The starting design is a nanobody (VHH) that finds no reliable resting place on its target, an HTH iclR-type domain-containing protein from Myxococcota. All structures and binding effects here are computed, and only experiments could confirm them.

Target: MTTHKRTTSEEAIALLGSVHELSRANLPIDLGVLAGRLGWGVGRVIRVLSHLEKKGLADRGRCRLSLAGLAVATMLEASRATAAA

Starting nanobody: EVQLQASGGGLVQAGGSLRLSCAASRSSLFLTYFGWYRQAPGKQRELVASINANGRTDYPDSVKGRFAISRDNAENTVYLQMNSLKPEDTAVYYCNTEDVLDRSFWGQGTQVTVSS

Numbering is sequential along each chain, not by an antibody scheme. Swaps are always in the binder, and each variant is built on and compared with the template, the best design so far.

## Variant 1

Problem: Ser28→Ala/Leu101→Trp alters CDR1 and CDR3, where neither old residue has a defined partner. How does predicted affinity compare with the starting design's?

Solution: It is far higher, and this becomes the template. Trp101 lies against target Ile13 and Leu76, while Ala28 makes no lasting contact. The broad indole ring plausibly covers these nonpolar helix residues well, though the swaps are not tested separately.

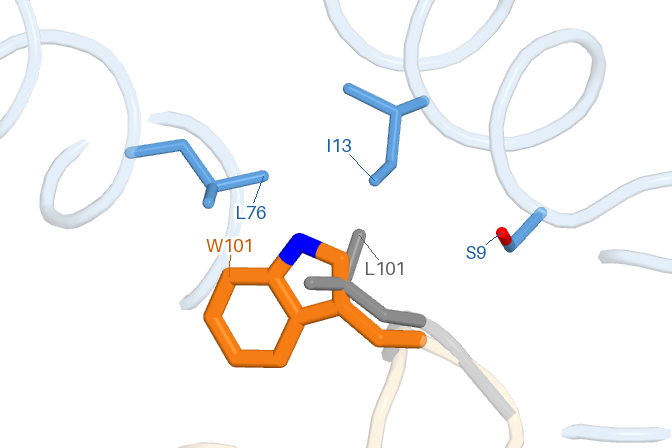
Leu101→Trp beside target Ser9, Ile13 and Leu76, with the old side chain gray, the new one orange and target residues blue. In every panel, a dashed line is a polar contact in that particular model; some don't hold up in repeat predictions, and the text doesn't count them.

## Variant 2

Problem: In Ala28→Phe/Asn52→Asp/Ala53→Gly, Ala28 has no partner. CDR2's Asn52 hydrogen-bonds to the backbone of target Lys54 and touches Lys55, while Ala53 shares a backbone hydrogen bond with that same Lys55. Would I regret ordering this?

Solution: Probably; predicted binding gets much worse, and no dependable pose remains. Aspartate lacks asparagine's hydrogen-bond donor and glycine loosens the backbone, so either could unsettle CDR2.

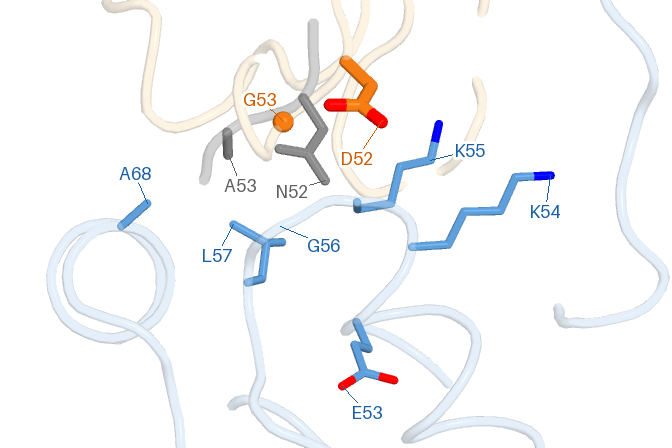
Ala53→Gly and Asn52→Asp near target Lys54, Lys55 and Gly56.

## Variant 3

Problem: Leu29 rests on target Met75, Asn54 rests on target Gly56, and Glu98 grazes target Lys55. Is Leu29→Tyr/Asn54→Leu/Glu98→Gln an upgrade?

Solution: No, a large predicted downgrade, with no settled pose. Leucine may fit poorly against the target's loop, and glutamine removes a negative charge near a lysine, but the cause cannot be singled out.

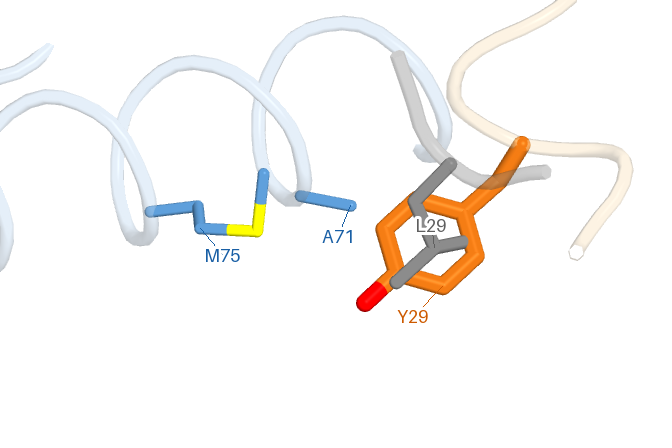
Leu29→Tyr beside target Ala71 and Met75.

## Variant 4

Problem: Asn52→Leu/Asn54→Gln replaces the CDR2 asparagines that meet target Lys54, Lys55 and Gly56. How does it compare with the template?

Solution: Its predicted affinity falls far short, and its placement becomes uncertain. Leucine's side chain cannot hydrogen-bond to the target's backbone, and glutamine may be too long for position 54.

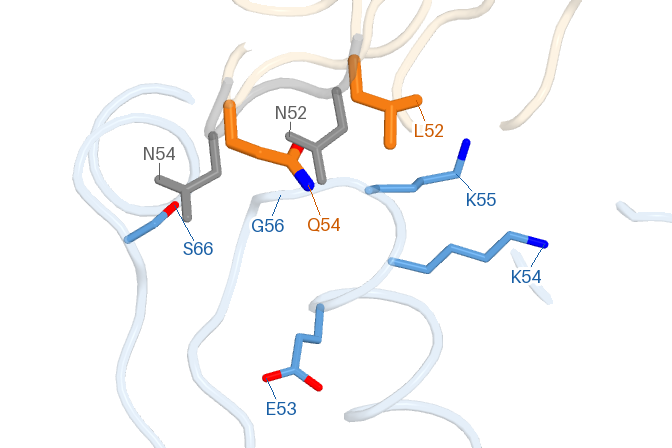
Asn52→Leu and Asn54→Gln near target Lys54, Lys55 and Gly56.

## Variant 5

Problem: In CDR3, Val100 touches target Val72, and Trp101 covers target Ile13 and Leu76. Would I regret ordering Val100→Ile/Trp101→Leu?

Solution: Probably; predicted binding gets worse, although a pose survives. Ile100 keeps the contact with target Val72, which binder Phe30 now also reaches. Leu101 only brushes target Ser9 and Ile13, so losing the ring's coverage is the likelier cause.

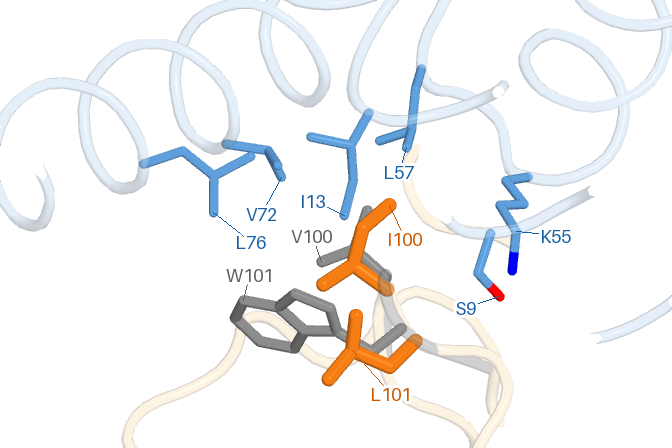
Val100→Ile and Trp101→Leu among target Ser9, Ile13, Val72 and Leu76.

## Variant 6

Problem: Ala53 bonds through its backbone to target Lys55, and Val100 sits against target Val72. Is Ala53→Tyr/Val100→Tyr an upgrade?

Solution: No, a steep downgrade in the prediction, leaving no trustworthy pose. Both sites already lie close to the target and may lack room for an aromatic ring.

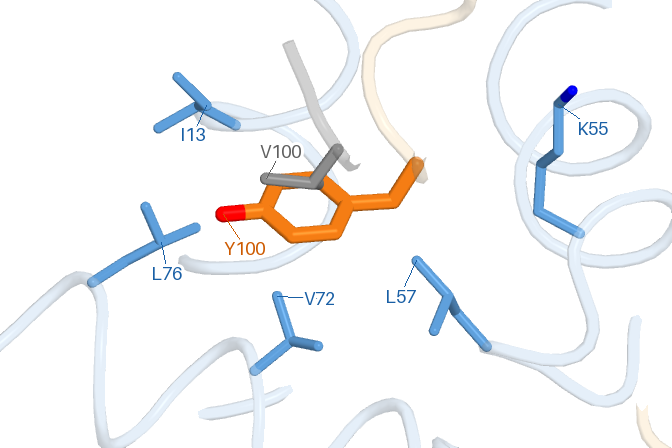
Val100→Tyr near target Lys55, Leu57 and Val72.

## Variant 7

Problem: Asn54 touches target Gly56, and CDR3's Asp102 forms a salt bridge with target Lys55. How does Asn54→Thr/Asp102→Asn fare against the template?

Solution: It falls well short in predicted affinity and has no clear placement. Asparagine keeps aspartate's shape without the charge a salt bridge needs, though the branched threonine could also be responsible.

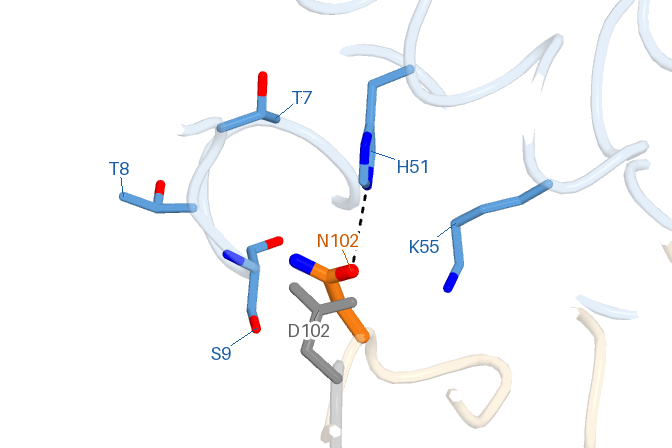
Asp102→Asn near target Thr7, His51 and Lys55.

## Variant 8

Problem: Ala53→Asp/Asp102→Gly changes two partners of target Lys55, one held by a backbone hydrogen bond and one by a salt bridge. Is it an order I would regret?

Solution: Probably; modelled binding drops sharply and the pose is lost. Glycine cannot form the salt bridge, and a carboxylate at 53 apparently cannot stand in, perhaps because it crowds the backbone pairing.

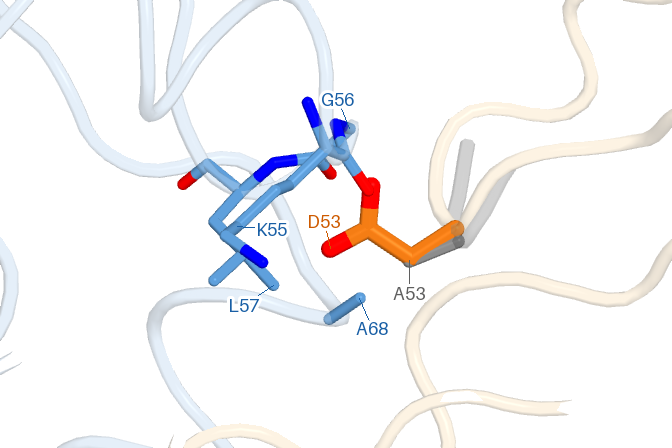
Ala53→Asp near target Lys55, Gly56 and Leu57, with the variant laid onto the template's pose.

## Variant 9

Problem: In CDR2, Asn54 lies against target Gly56, while Arg56 has no regular partner. Is Asn54→Thr/Arg56→Gln an upgrade?

Solution: No, a major predicted downgrade, without a reliable pose. Threonine at 54 recurs from Variant 7, suggesting its branch fits badly, although losing the arginine's charge may matter too.

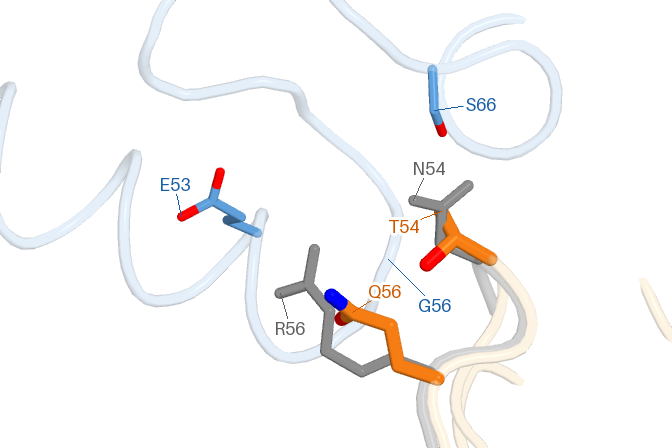
Asn54→Thr and Arg56→Gln near target Glu53, Gly56 and Ser66.

## Variant 10

Problem: CDR1's Phe30 lies across target Met75 and Leu76, and Asn54 meets target Gly56. How does Phe30→Ala/Asn54→Lys measure up?

Solution: Predicted affinity is far below the template's, with no convincing pose. Alanine would leave the nonpolar helix patch uncovered, while lysine brings length and positive charge to a loop already bearing lysines.

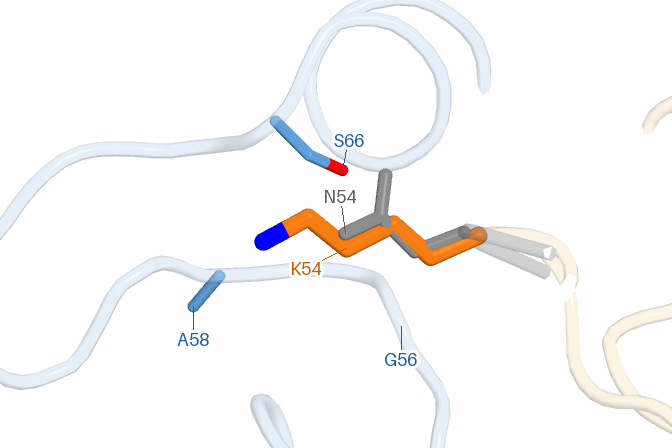
Asn54→Lys near target Gly56, Ala58 and Ser66.

## Variant 11

Problem: Thr32 in CDR1 touches target Leu57, Asn54 touches target Gly56, and Asp58 in CDR2 has no lasting partner. Would I regret ordering Thr32→Val/Asn54→Ser/Asp58→Asn?

Solution: No, predicted binding improves, and this becomes the template. Val32 meets both Lys55 and Leu57 of the target, Ser54 stays against its Gly56, and Asn58 remains unengaged. Trading threonine's hydroxyl for a methyl plausibly suits the leucine, and compact serine may fit the loop better. The three swaps share the credit.

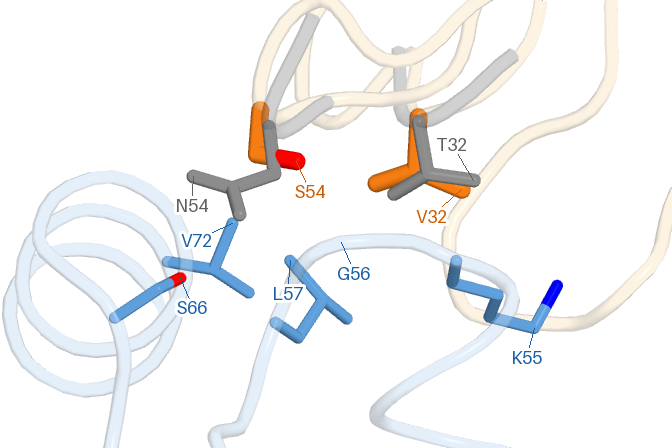
Asn54→Ser and Thr32→Val near target Lys55, Gly56 and Leu57.

## Variant 12

Problem: Asn52 hydrogen-bonds to the backbone of target Lys54 and touches Lys55; Ala53 pairs with that Lys55 backbone and rests on target Gly56. Is Asn52→Asp/Ala53→Ser an upgrade?

Solution: No, a large predicted downgrade, and the pose dissolves. Both swaps look mild, but aspartate cannot donate a hydrogen bond to a backbone carbonyl, and serine adds a hydroxyl that may be awkward to bury.

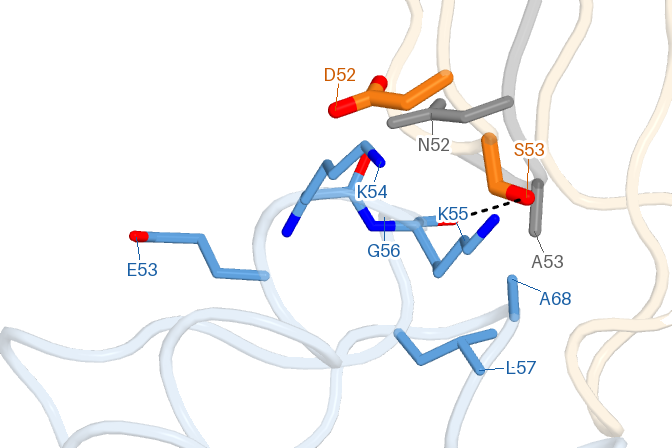
Ala53→Ser and Asn52→Asp near target Lys54, Lys55 and Gly56.

## Variant 13

Problem: In the current template, neither Leu29 in CDR1 nor Gly55 in CDR2 keeps hold of the target. How does Leu29→Arg/Gly55→Asp compare?

Solution: It outperforms the template in predicted affinity and replaces it. Arg29 skims target Met75, Asp55 has no steady partner, and binder Trp101 now rests on target Ser9. These modest changes do not clearly explain the gain.

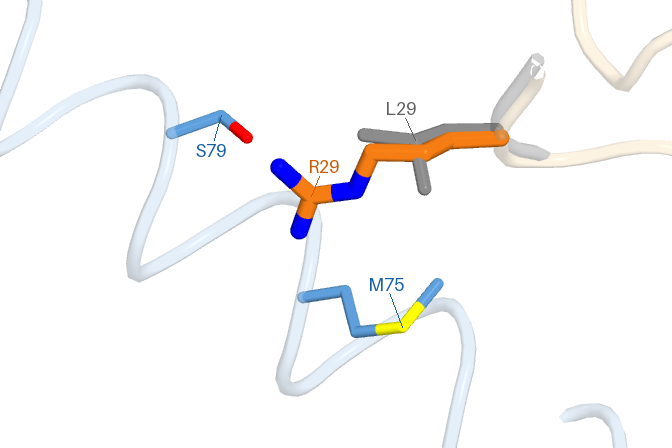
Leu29→Arg beside target Met75 and Ser79.

## Variant 14

Problem: Phe30 covers target Met75 and Leu76, while Asn52 bonds to the backbone of target Lys54 and touches Lys55 and Gly56. Would I regret ordering Phe30→Leu/Asn52→Glu?

Solution: Probably; predicted binding is much weaker, with no settled pose. Leucine is nonpolar but lacks the ring's flat face, and glutamate, like the other replacements at 52, lacks a side-chain donor. Either loss could matter.

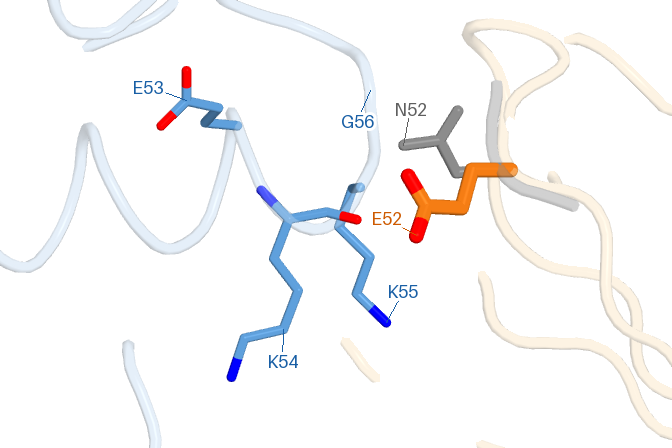
Asn52→Glu near target Glu53, Lys54 and Lys55.

## Variant 15

Problem: Val32 presses on target Lys55 and Leu57, Arg56 grazes target Glu53, and Val100 lightly meets target Ser9, Leu57 and Val72. Is Val32→Glu/Arg56→Lys/Val100→Asn an upgrade?

Solution: No, a severe predicted downgrade, with no credible placement. Lysine preserves the charge at 56, so suspicion falls on the two polar groups brought against the target's nonpolar Leu57.

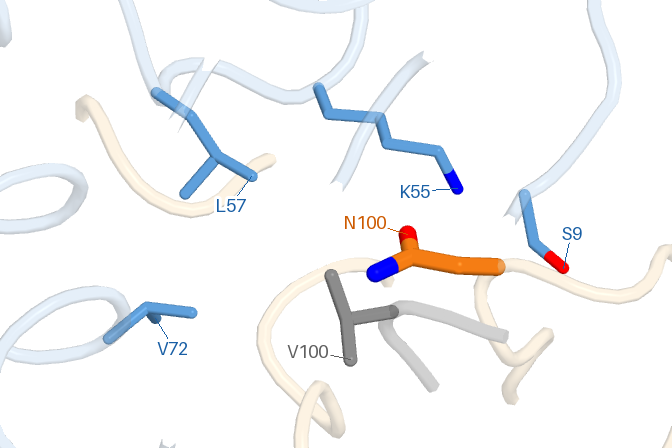
Val100→Asn near target Ser9, Leu57 and Val72, with the variant laid onto the template's pose.

## Variant 16

Problem: Phe30 lies on target Met75 and Leu76, and Ser54 now both touches target Gly56 and hydrogen-bonds to its backbone. How does Phe30→Tyr/Ser54→Phe compare with the template?

Solution: It falls far short in modelled affinity and loses its pose. Phenylalanine at 54 removes the hydroxyl and adds considerable bulk, while tyrosine's hydroxyl may be unwelcome on the nonpolar patch.

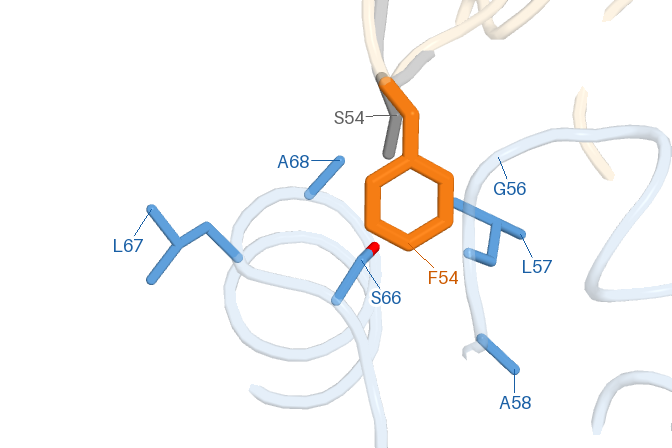
Ser54→Phe near target Gly56, Ser66 and Ala68, with the variant laid onto the template's pose.

## Variant 17

Problem: Ala53 pairs with the backbone of target Lys55 and touches its neighbor Gly56, while Arg56 brushes target Glu53. Is Ala53→Pro/Arg56→Asn an order I would regret?

Solution: Probably; predicted binding suffers badly and no firm pose emerges. Proline has no backbone NH and restricts the loop's shape, which could break the pairing. The lost positive charge may contribute.

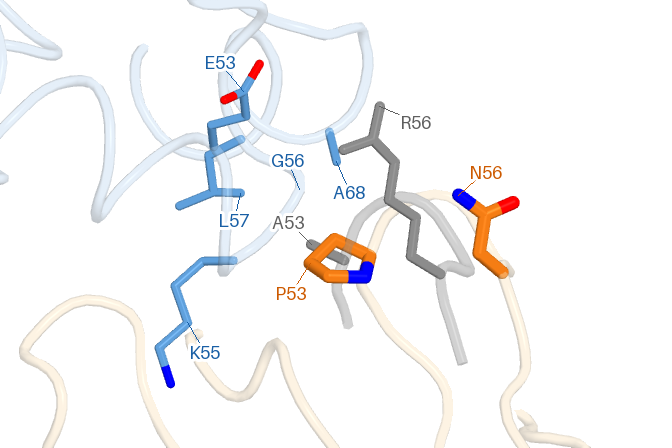
Ala53→Pro and Arg56→Asn near target Glu53, Lys55 and Gly56.

## Variant 18

Problem: Arg29 makes glancing contact with target Met75, and Ala53 nestles against target Lys55 and Gly56. Is Arg29→Ser/Ala53→Leu an upgrade?

Solution: No, a large predicted downgrade, without a dependable pose. Arg29 has little contact to lose, so crowding by leucine seems likelier. Alanine may be just small enough to let the backbones meet while being stiffer than glycine.

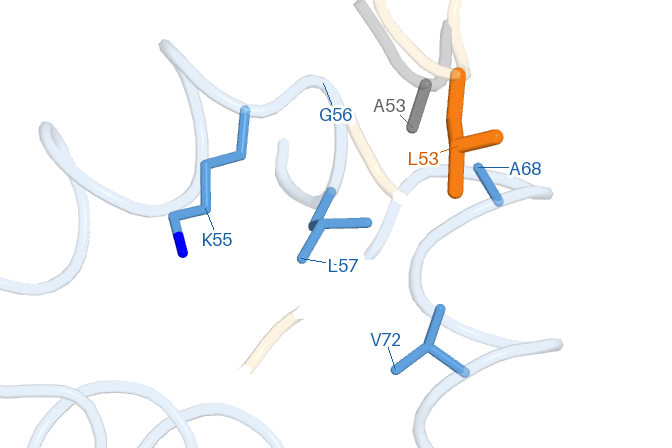
Ala53→Leu near target Lys55, Leu57 and Ala68.

## Variant 19

Problem: Arg56 grazes target Glu53, and Trp101 rests on target Ser9 and Leu76. How does Arg56→Asp/Trp101→Arg compare with the template?

Solution: It falls short in predicted affinity, though it keeps a pose. Asp56 has no lasting partner, Arg101 only skims target Ser9, Ile13 and Leu76, and binder Asp99 gains a backbone hydrogen bond to target Lys55. Arginine, like leucine, seems a poor substitute for the broad ring, and Asp56 may also be repelled by target Glu53.

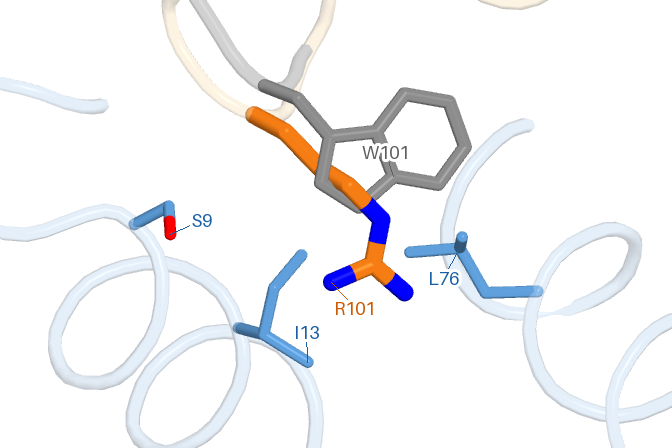
Trp101→Arg beside target Ser9, Ile13 and Leu76.

## The resulting design

The best design is Variant 13, carrying Ser28→Ala/Leu29→Arg/Thr32→Val/Asn54→Ser/Gly55→Asp/Asp58→Asn/Leu101→Trp. It is predicted to bind far better than the starting design, with moderate confidence in the modelled interface.

Final nanobody: EVQLQASGGGLVQAGGSLRLSCAASRSARFLVYFGWYRQAPGKQRELVASINASDRTNYPDSVKGRFAISRDNAENTVYLQMNSLKPEDTAVYYCNTEDVWDRSFWGQGTQVTVSS

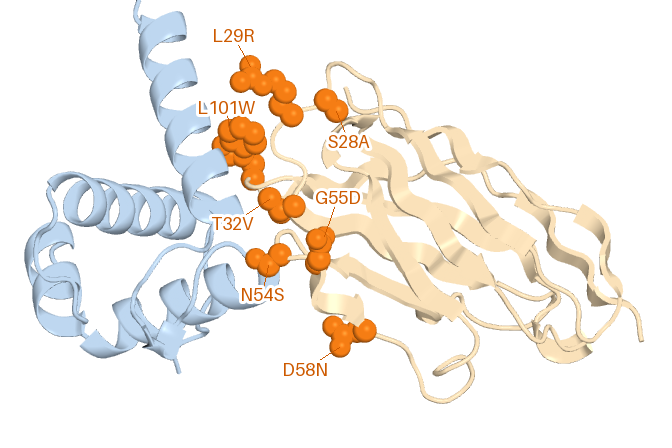
The whole final complex, with the target pale blue, the binder pale orange and side chains that differ from the start as orange spheres.

## What the predictions favor

Because every variant combines swaps, these preferences are inferences. Along the target's Lys54–Gly56 stretch, the predictions favor a compact, hydrogen-bonding CDR2: an amide at binder position 52, alanine at 53 and a small, unbranched polar residue at 54, as in Asn52, Ala53 and Ser54. Target Lys55 is also flanked by the binder's nonpolar Val32, which reaches target Leu57, and by acidic Asp102, which supplies the salt bridge.

On the target's helices, the predictions favor aromatic rings: binder Phe30 over Met75 and Leu76, and binder Trp101 over Ser9 and Leu76. A modest aliphatic side chain such as valine appears to suit binder position 100, near target Val72.

The changes to avoid are losing the donor at binder position 52, replacing Ala53, lengthening or branching the side chain at 54, neutralizing Asp102, putting polar groups at 32 or 100, and exchanging either aromatic ring.